Biochemist: What is the target, and where does the binder sit?

Structural biologist: It is OsmE, an osmotically inducible lipoprotein from Stutzerimonas nitrititolerans. An antibody Fv sits across helices, strands and loops bearing several arginines and lysines. The structures and binding effects, however plausible, are computed and not measured.

Biochemist: The target sequence is: MLKHAFIAIGLVTAVSGCASNSQNPLDRVTYRGEPLVKDVKHGMSQERVLALGGEPSSVTPRTARPGLCQEYVLYHDGHETPYYVTFDSSGHVDGKGFLTCAQMEENQR

The starting antibody, numbered sequentially along each chain, is: VH: QVQLVESGGGLVQPGRSLRLSCAASGFTFRHINMHWVRQVPGKGLEWVSGISNGGSTTVYADFVKGRFTIARDNAKNSLFLQMNSLRAEDTALYYCAKVIPFYPSLFDGLDVWGQGTTVTVSS VL: AIQMTQSPSSLSASVGDRVTITCRTSQTSRYIFNWYQQKPGKAPKLLIYDDDSLQSGVPSRFSGSGYGTDFTLTISSLQPEDFATYFCQQLYGYSQAFGQGTKVEIK

Heavy-chain Phe102, in CDR-H3, lies against target Lys41, His42 and Val93 through Lys96, with a backbone hydrogen bond to Lys96. Is phenylalanine 102 to tyrosine harmful or helpful?

Structural biologist: Harmful, by prediction, compared with the parent, meaning the best design so far. No reliable pose emerges; perhaps the added hydroxyl fits poorly.

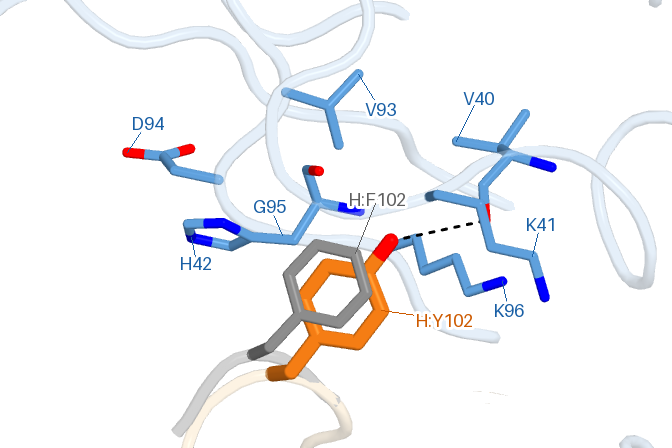
Heavy-chain phenylalanine 102 to tyrosine, old side chain gray and new orange, with target Lys41, His42 and Lys96 in blue. Here and below, any dashes link polar atoms that lie close in one sampled model; some don't hold up in repeat predictions, and the text doesn't count them.

Biochemist: Heavy-chain Ser56, in CDR-H2, grazes target Ser20. Is binding lost with heavy-chain serine 56 to aspartate plus phenylalanine 102 to valine?

Structural biologist: Yes, predicted binding declines, and the pose is uncertain. Valine may cover too little of the ring's surface, though this variant cannot separate the replacements.

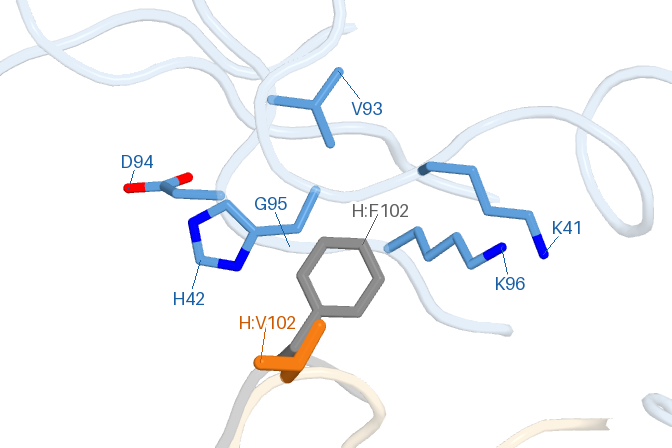
Heavy-chain phenylalanine 102 to valine, with target Lys41, His42 and Lys96.

Biochemist: Light-chain Asp52, in CDR-L2, forms a salt bridge with target Lys41. What would you anticipate from aspartate 52 to glutamine?

Structural biologist: A decline in modelled binding. The variant cannot be placed confidently, but a neutral amide would presumably forfeit that charge pairing.

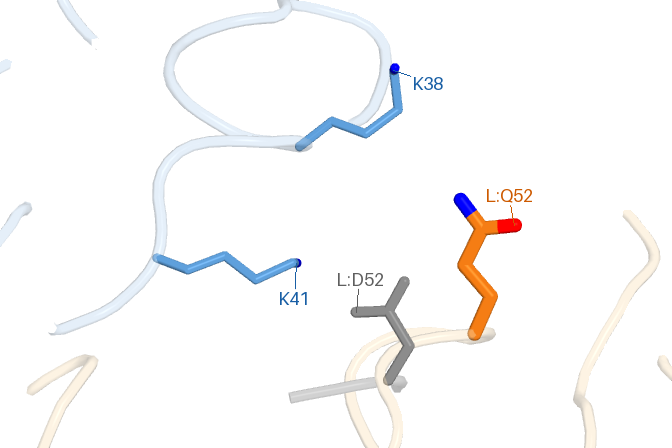
Light-chain aspartate 52 to glutamine, with target Lys38 and Lys41.

Biochemist: Back at the ring beside target His42, does heavy-chain phenylalanine 102 to leucine help or harm?

Structural biologist: It is predicted to harm binding greatly. There is no dependable pose, but hydrophobicity alone seems insufficient; the flat ring probably matters.

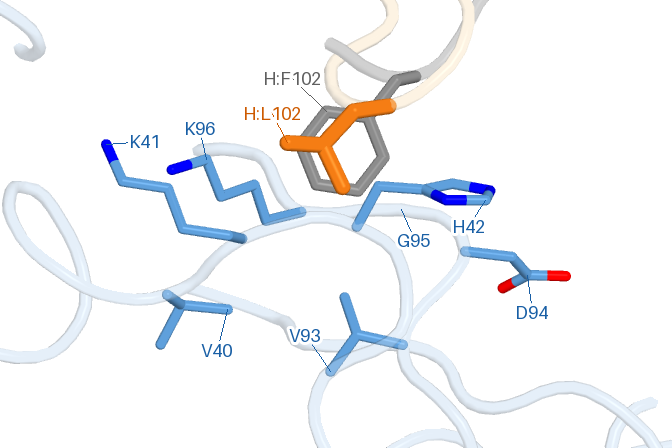
Heavy-chain phenylalanine 102 to leucine, with target His42 and Val93 through Lys96.

Biochemist: Light-chain Arg30, in CDR-L1, rests on target Val29. Is binding lost with arginine 30 to valine?

Structural biologist: No, it is about preserved in the prediction, and the parent stays. Valine keeps that contact, which apparently needs no charge. Elsewhere, heavy-chain His31 loses its hydrogen bond to the target's Arg109 backbone.

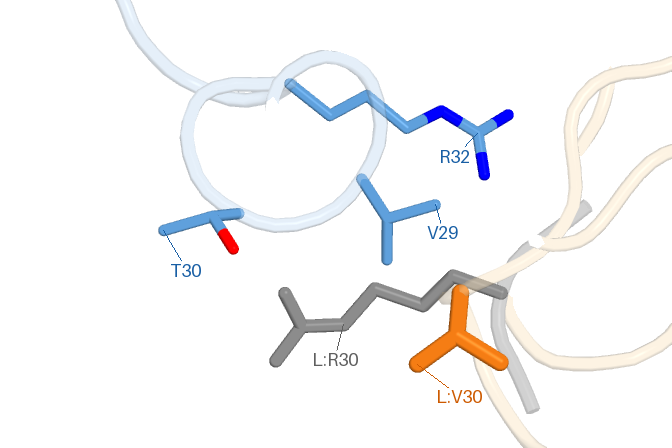
Light-chain arginine 30 to valine, with target Val29, Thr30 and Arg32.

Biochemist: Light-chain Ser95, in CDR-L3, has no consistent target contact. What would you expect from serine 95 to proline?

Structural biologist: Weaker predicted binding, with no settled pose. The contacts don't explain it, though proline might distort the loop.

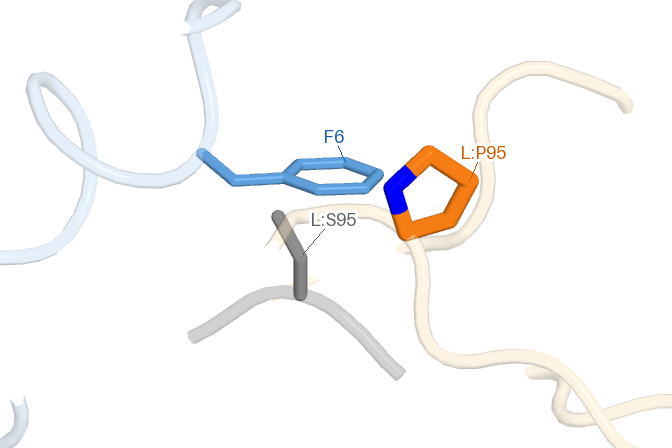
Light-chain serine 95 to proline, laid onto the parent's pose, with target Phe6.

Biochemist: Light-chain Tyr31 makes a backbone hydrogen bond with target Arg32, and light-chain Tyr94 leans on target Pro25. Is tyrosine 31 to glutamate plus tyrosine 94 to phenylalanine harmful or helpful?

Structural biologist: Harmful, as modelled. Without a trustworthy pose or separate variants, neither replacement can take the blame.

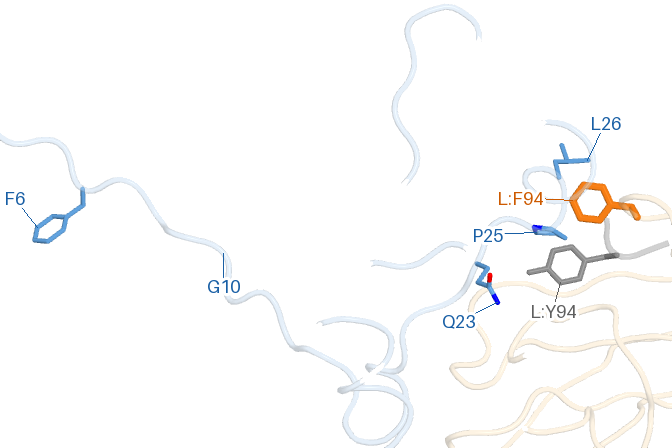
Light-chain tyrosine 94 to phenylalanine, with target Gln23, Pro25 and Leu26.

Biochemist: Is binding lost with heavy-chain phenylalanine 102 to lysine plus light-chain arginine 30 to glutamine, at the contacts with target Lys96 and Val29 respectively?

Structural biologist: Yes, computed binding falls sharply, leaving no clear pose. A positive charge between target Lys41 and Lys96 is a plausible cause, though it isn't isolated.

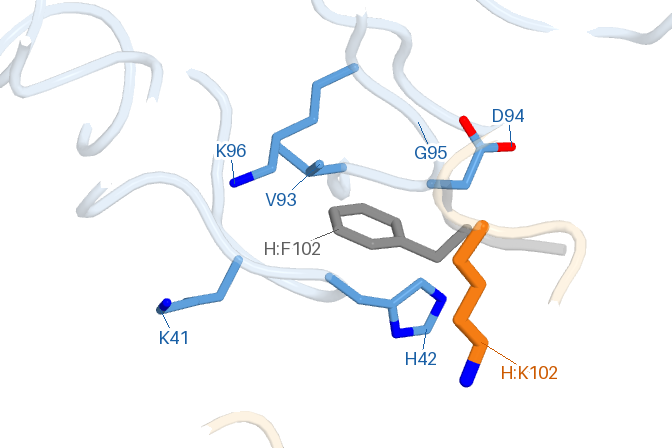
Heavy-chain phenylalanine 102 to lysine, with target Lys41, His42 and Lys96.

Biochemist: In CDR-H3, heavy-chain Tyr103 contacts target Arg28 and Lys96 through Phe98, while heavy-chain Ser105 brushes target Gln23 and Arg28. What would you anticipate from tyrosine 103 to phenylalanine plus serine 105 to aspartate?

Structural biologist: A predicted improvement, so this becomes the parent. The phenylalanine keeps the ring's contacts and adds target Val37. The aspartate hydrogen-bonds to Gln23 and forms a salt bridge with Arg28, although light-chain Tyr31 loses its backbone bond. Better packing, charge pairing or both could be responsible.

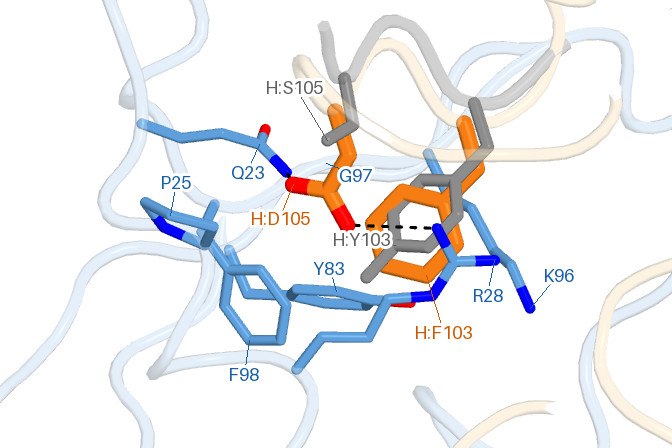
Heavy-chain tyrosine 103 to phenylalanine and serine 105 to aspartate, with target Gln23, Arg28 and Lys96.

Biochemist: That new ring lies against target Arg28 and Lys96. Is heavy-chain phenylalanine 103 to aspartate helpful or harmful?

Structural biologist: Harmful, the prediction says. Aspartate pairs with Arg28 and light-chain Tyr31 regains its bond, but the ring's packing disappears and the antibody shifts. A salt bridge apparently cannot replace that surface.

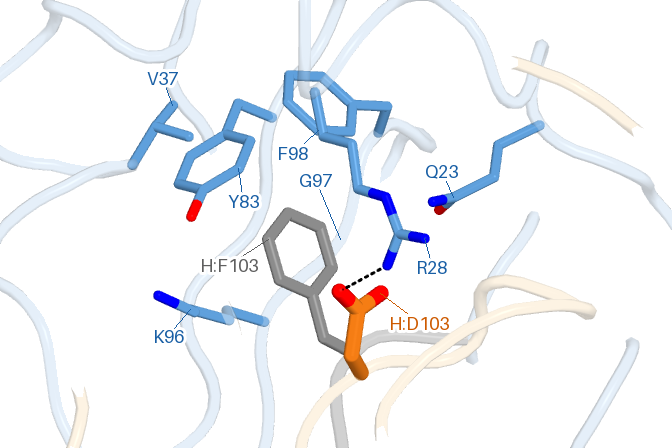
Heavy-chain phenylalanine 103 to aspartate, with target Arg28, Val37 and Lys96.

Biochemist: Light-chain Ile32, in CDR-L1, also touches target Arg28. Is binding lost with isoleucine 32 to proline plus heavy-chain phenylalanine 103 to histidine?

Structural biologist: Yes, it is expected to decline. The pose moves, with proline still against Arg28 but histidine only skimming target Lys96. The smaller, more polar ring may pack poorly, though proline could contribute.

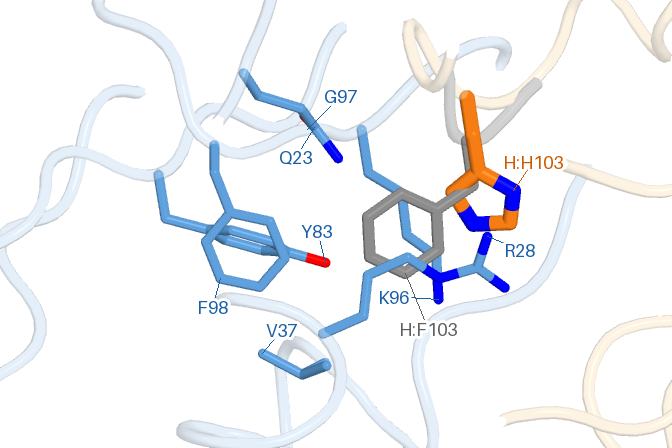
Heavy-chain phenylalanine 103 to histidine, with target Arg28, Val37 and Lys96.

Biochemist: In this parent, heavy-chain Ser56 has no lasting target contact. What would you expect from serine 56 to aspartate alone?

Structural biologist: Better predicted binding, and it is carried forward. The aspartate only grazes target Ala19 and Ser20, while heavy-chain Pro104 settles against target Gln23 and Gly97, so the benefit may be indirect. This suggests valine caused the earlier paired decline, although that parent differed.

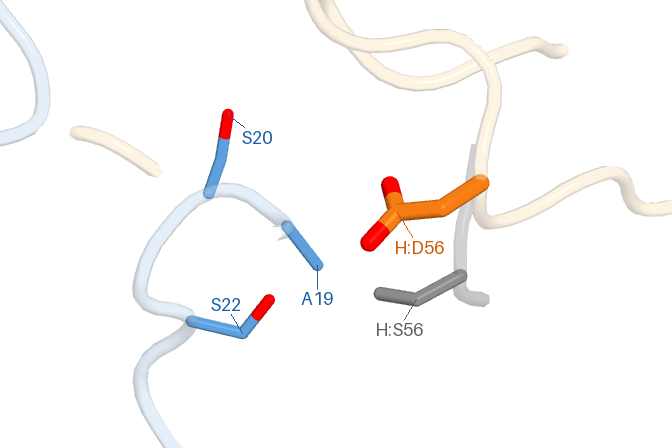
Heavy-chain serine 56 to aspartate, with target Ala19, Ser20 and Ser22.

Biochemist: Heavy-chain Phe102 still has its original contacts. On this parent, is phenylalanine 102 to tyrosine harmful or helpful?

Structural biologist: Harmful again, as computed. Tyrosine hydrogen-bonds to the backbone of target Val40, Lys41 and His42, and heavy-chain Pro104 reaches target Leu99, but the ring's packing against target Val93 through Gly95 is lost. Satisfying the hydroxyl may pull the ring off that strand.

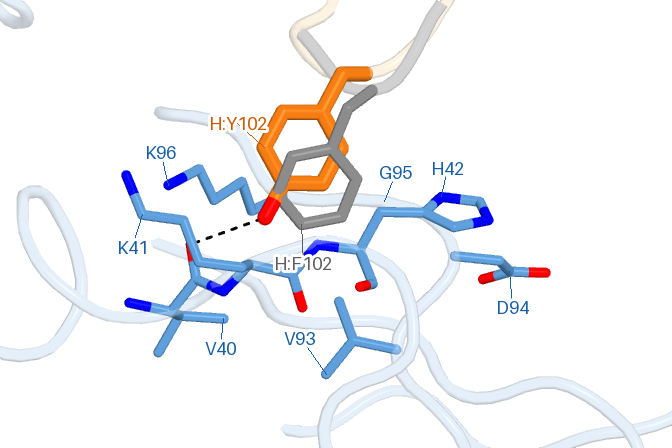
Heavy-chain phenylalanine 102 to tyrosine, with target Val40 through His42 and Val93 through Lys96.

Biochemist: Heavy-chain Gly54, in CDR-H2, just reaches target Ser20, and light-chain Ser29, in CDR-L1, has no stable contact. Is binding lost with glycine 54 to arginine plus serine 29 to aspartate?

Structural biologist: Yes, modelled binding drops. The arginine hydrogen-bonds to target Asn107 and the Glu106 backbone, the aspartate brushes target Arg32, and light-chain Arg30 no longer sits near that like charge. These contacts don't explain the decline; perhaps the loop needs glycine's flexibility.

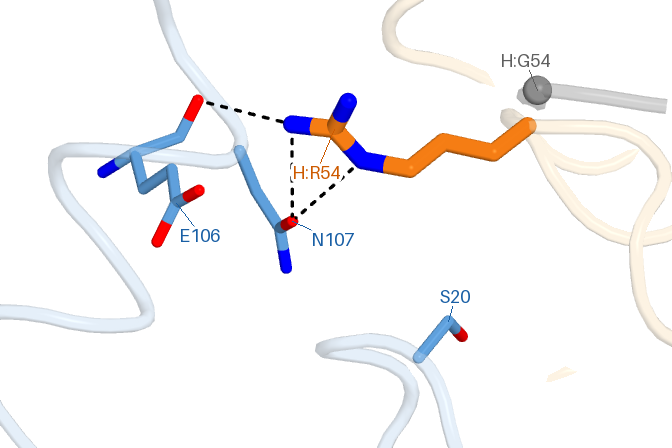
Heavy-chain glycine 54 to arginine, with target Ser20, Glu106 and Asn107.

Biochemist: Neither light-chain Ser29 nor Tyr31 holds a steady contact in the parent. What would you anticipate from serine 29 to aspartate plus tyrosine 31 to glycine?

Structural biologist: A computed improvement, making this the parent. The aspartate forms a salt bridge with target Arg32, and the glycine lightly touches target Val29 and Arg32. Heavy-chain Asp56 gains a hydrogen bond to target Ser20, and heavy-chain Pro104 meets target Leu99. Glycine may let the aspartate reach its partner, but neither earns the credit alone.

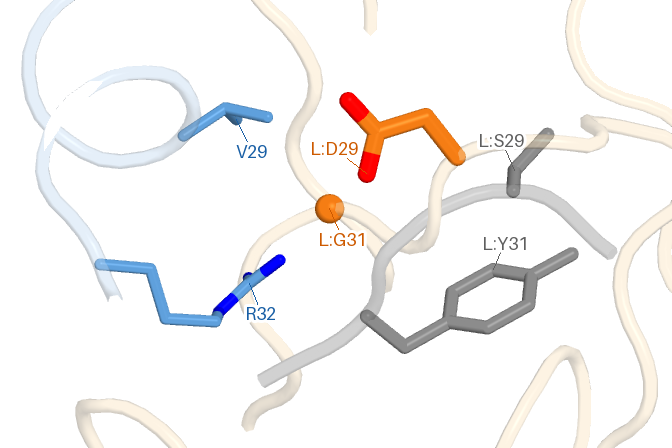
Light-chain tyrosine 31 to glycine and serine 29 to aspartate, with target Val29 and Arg32.

Biochemist: Heavy-chain Ser52, in CDR-H2, skims target Ser20, while light-chain Asp50, in CDR-L2, forms salt bridges with target Arg28 and Lys96. Is serine 52 to asparagine plus aspartate 50 to leucine harmful or helpful?

Structural biologist: Very harmful, by prediction. Asparagine hydrogen-bonds to Ser20 and heavy-chain Asp105 gains packing against Arg28, but leucine loses both salt bridges and heavy-chain Pro104 loses its packing. Removing the charge is the likelier cause, though it isn't isolated.

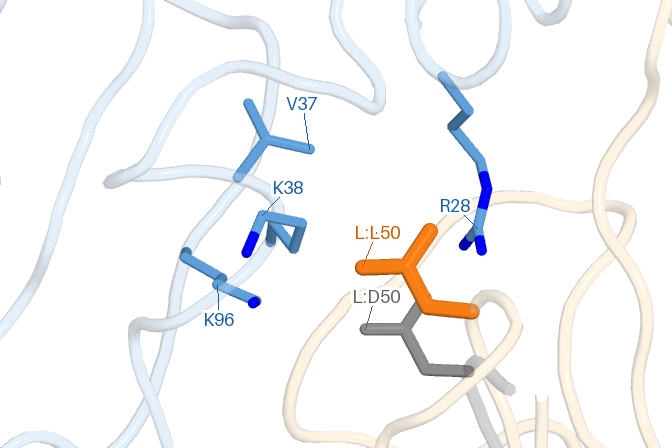
Light-chain aspartate 50 to leucine, with target Arg28, Val37, Lys38 and Lys96.

Biochemist: Which design comes out best overall?

Structural biologist: The one combining heavy-chain serine 56 to aspartate, tyrosine 103 to phenylalanine and serine 105 to aspartate with light-chain serine 29 to aspartate and tyrosine 31 to glycine. It is predicted to bind far better than the start, with a confidently modelled interface.

Its sequence is: VH: QVQLVESGGGLVQPGRSLRLSCAASGFTFRHINMHWVRQVPGKGLEWVSGISNGGDTTVYADFVKGRFTIARDNAKNSLFLQMNSLRAEDTALYYCAKVIPFFPDLFDGLDVWGQGTTVTVSS VL: AIQMTQSPSSLSASVGDRVTITCRTSQTDRGIFNWYQQKPGKAPKLLIYDDDSLQSGVPSRFSGSGYGTDFTLTISSLQPEDFATYFCQQLYGYSQAFGQGTKVEIK

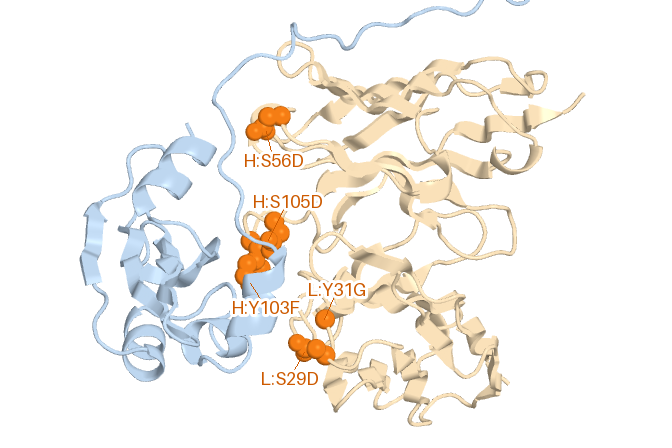
The whole final complex, target pale blue and binder pale orange, with side chains that differ from the start as orange spheres.

Biochemist: So what does this target want from a binder?

Structural biologist: The predictions favor an aromatic core surrounded by acidic side chains. Phenylalanines at heavy-chain 102 and 103 lie against the target strand around Lys96, with heavy-chain Pro104 packing alongside. Aspartates answer the target's positive charges: heavy-chain 105 and 108 for Arg28, light-chain 50 for Arg28 and Lys96, light-chain 52 for Lys41, and light-chain 29, accompanied by glycine at 31, for Arg32. Aspartate is also favored at heavy-chain 56, near target Ser20, while light-chain 30 tolerates valine.

They disfavor replacing either phenylalanine, even for new hydrogen bonds or a salt bridge, neutralizing light-chain Asp52 or probably Asp50, and putting proline at light-chain 95. New polar contacts seem to help only when the ring packing and existing charge pairs survive.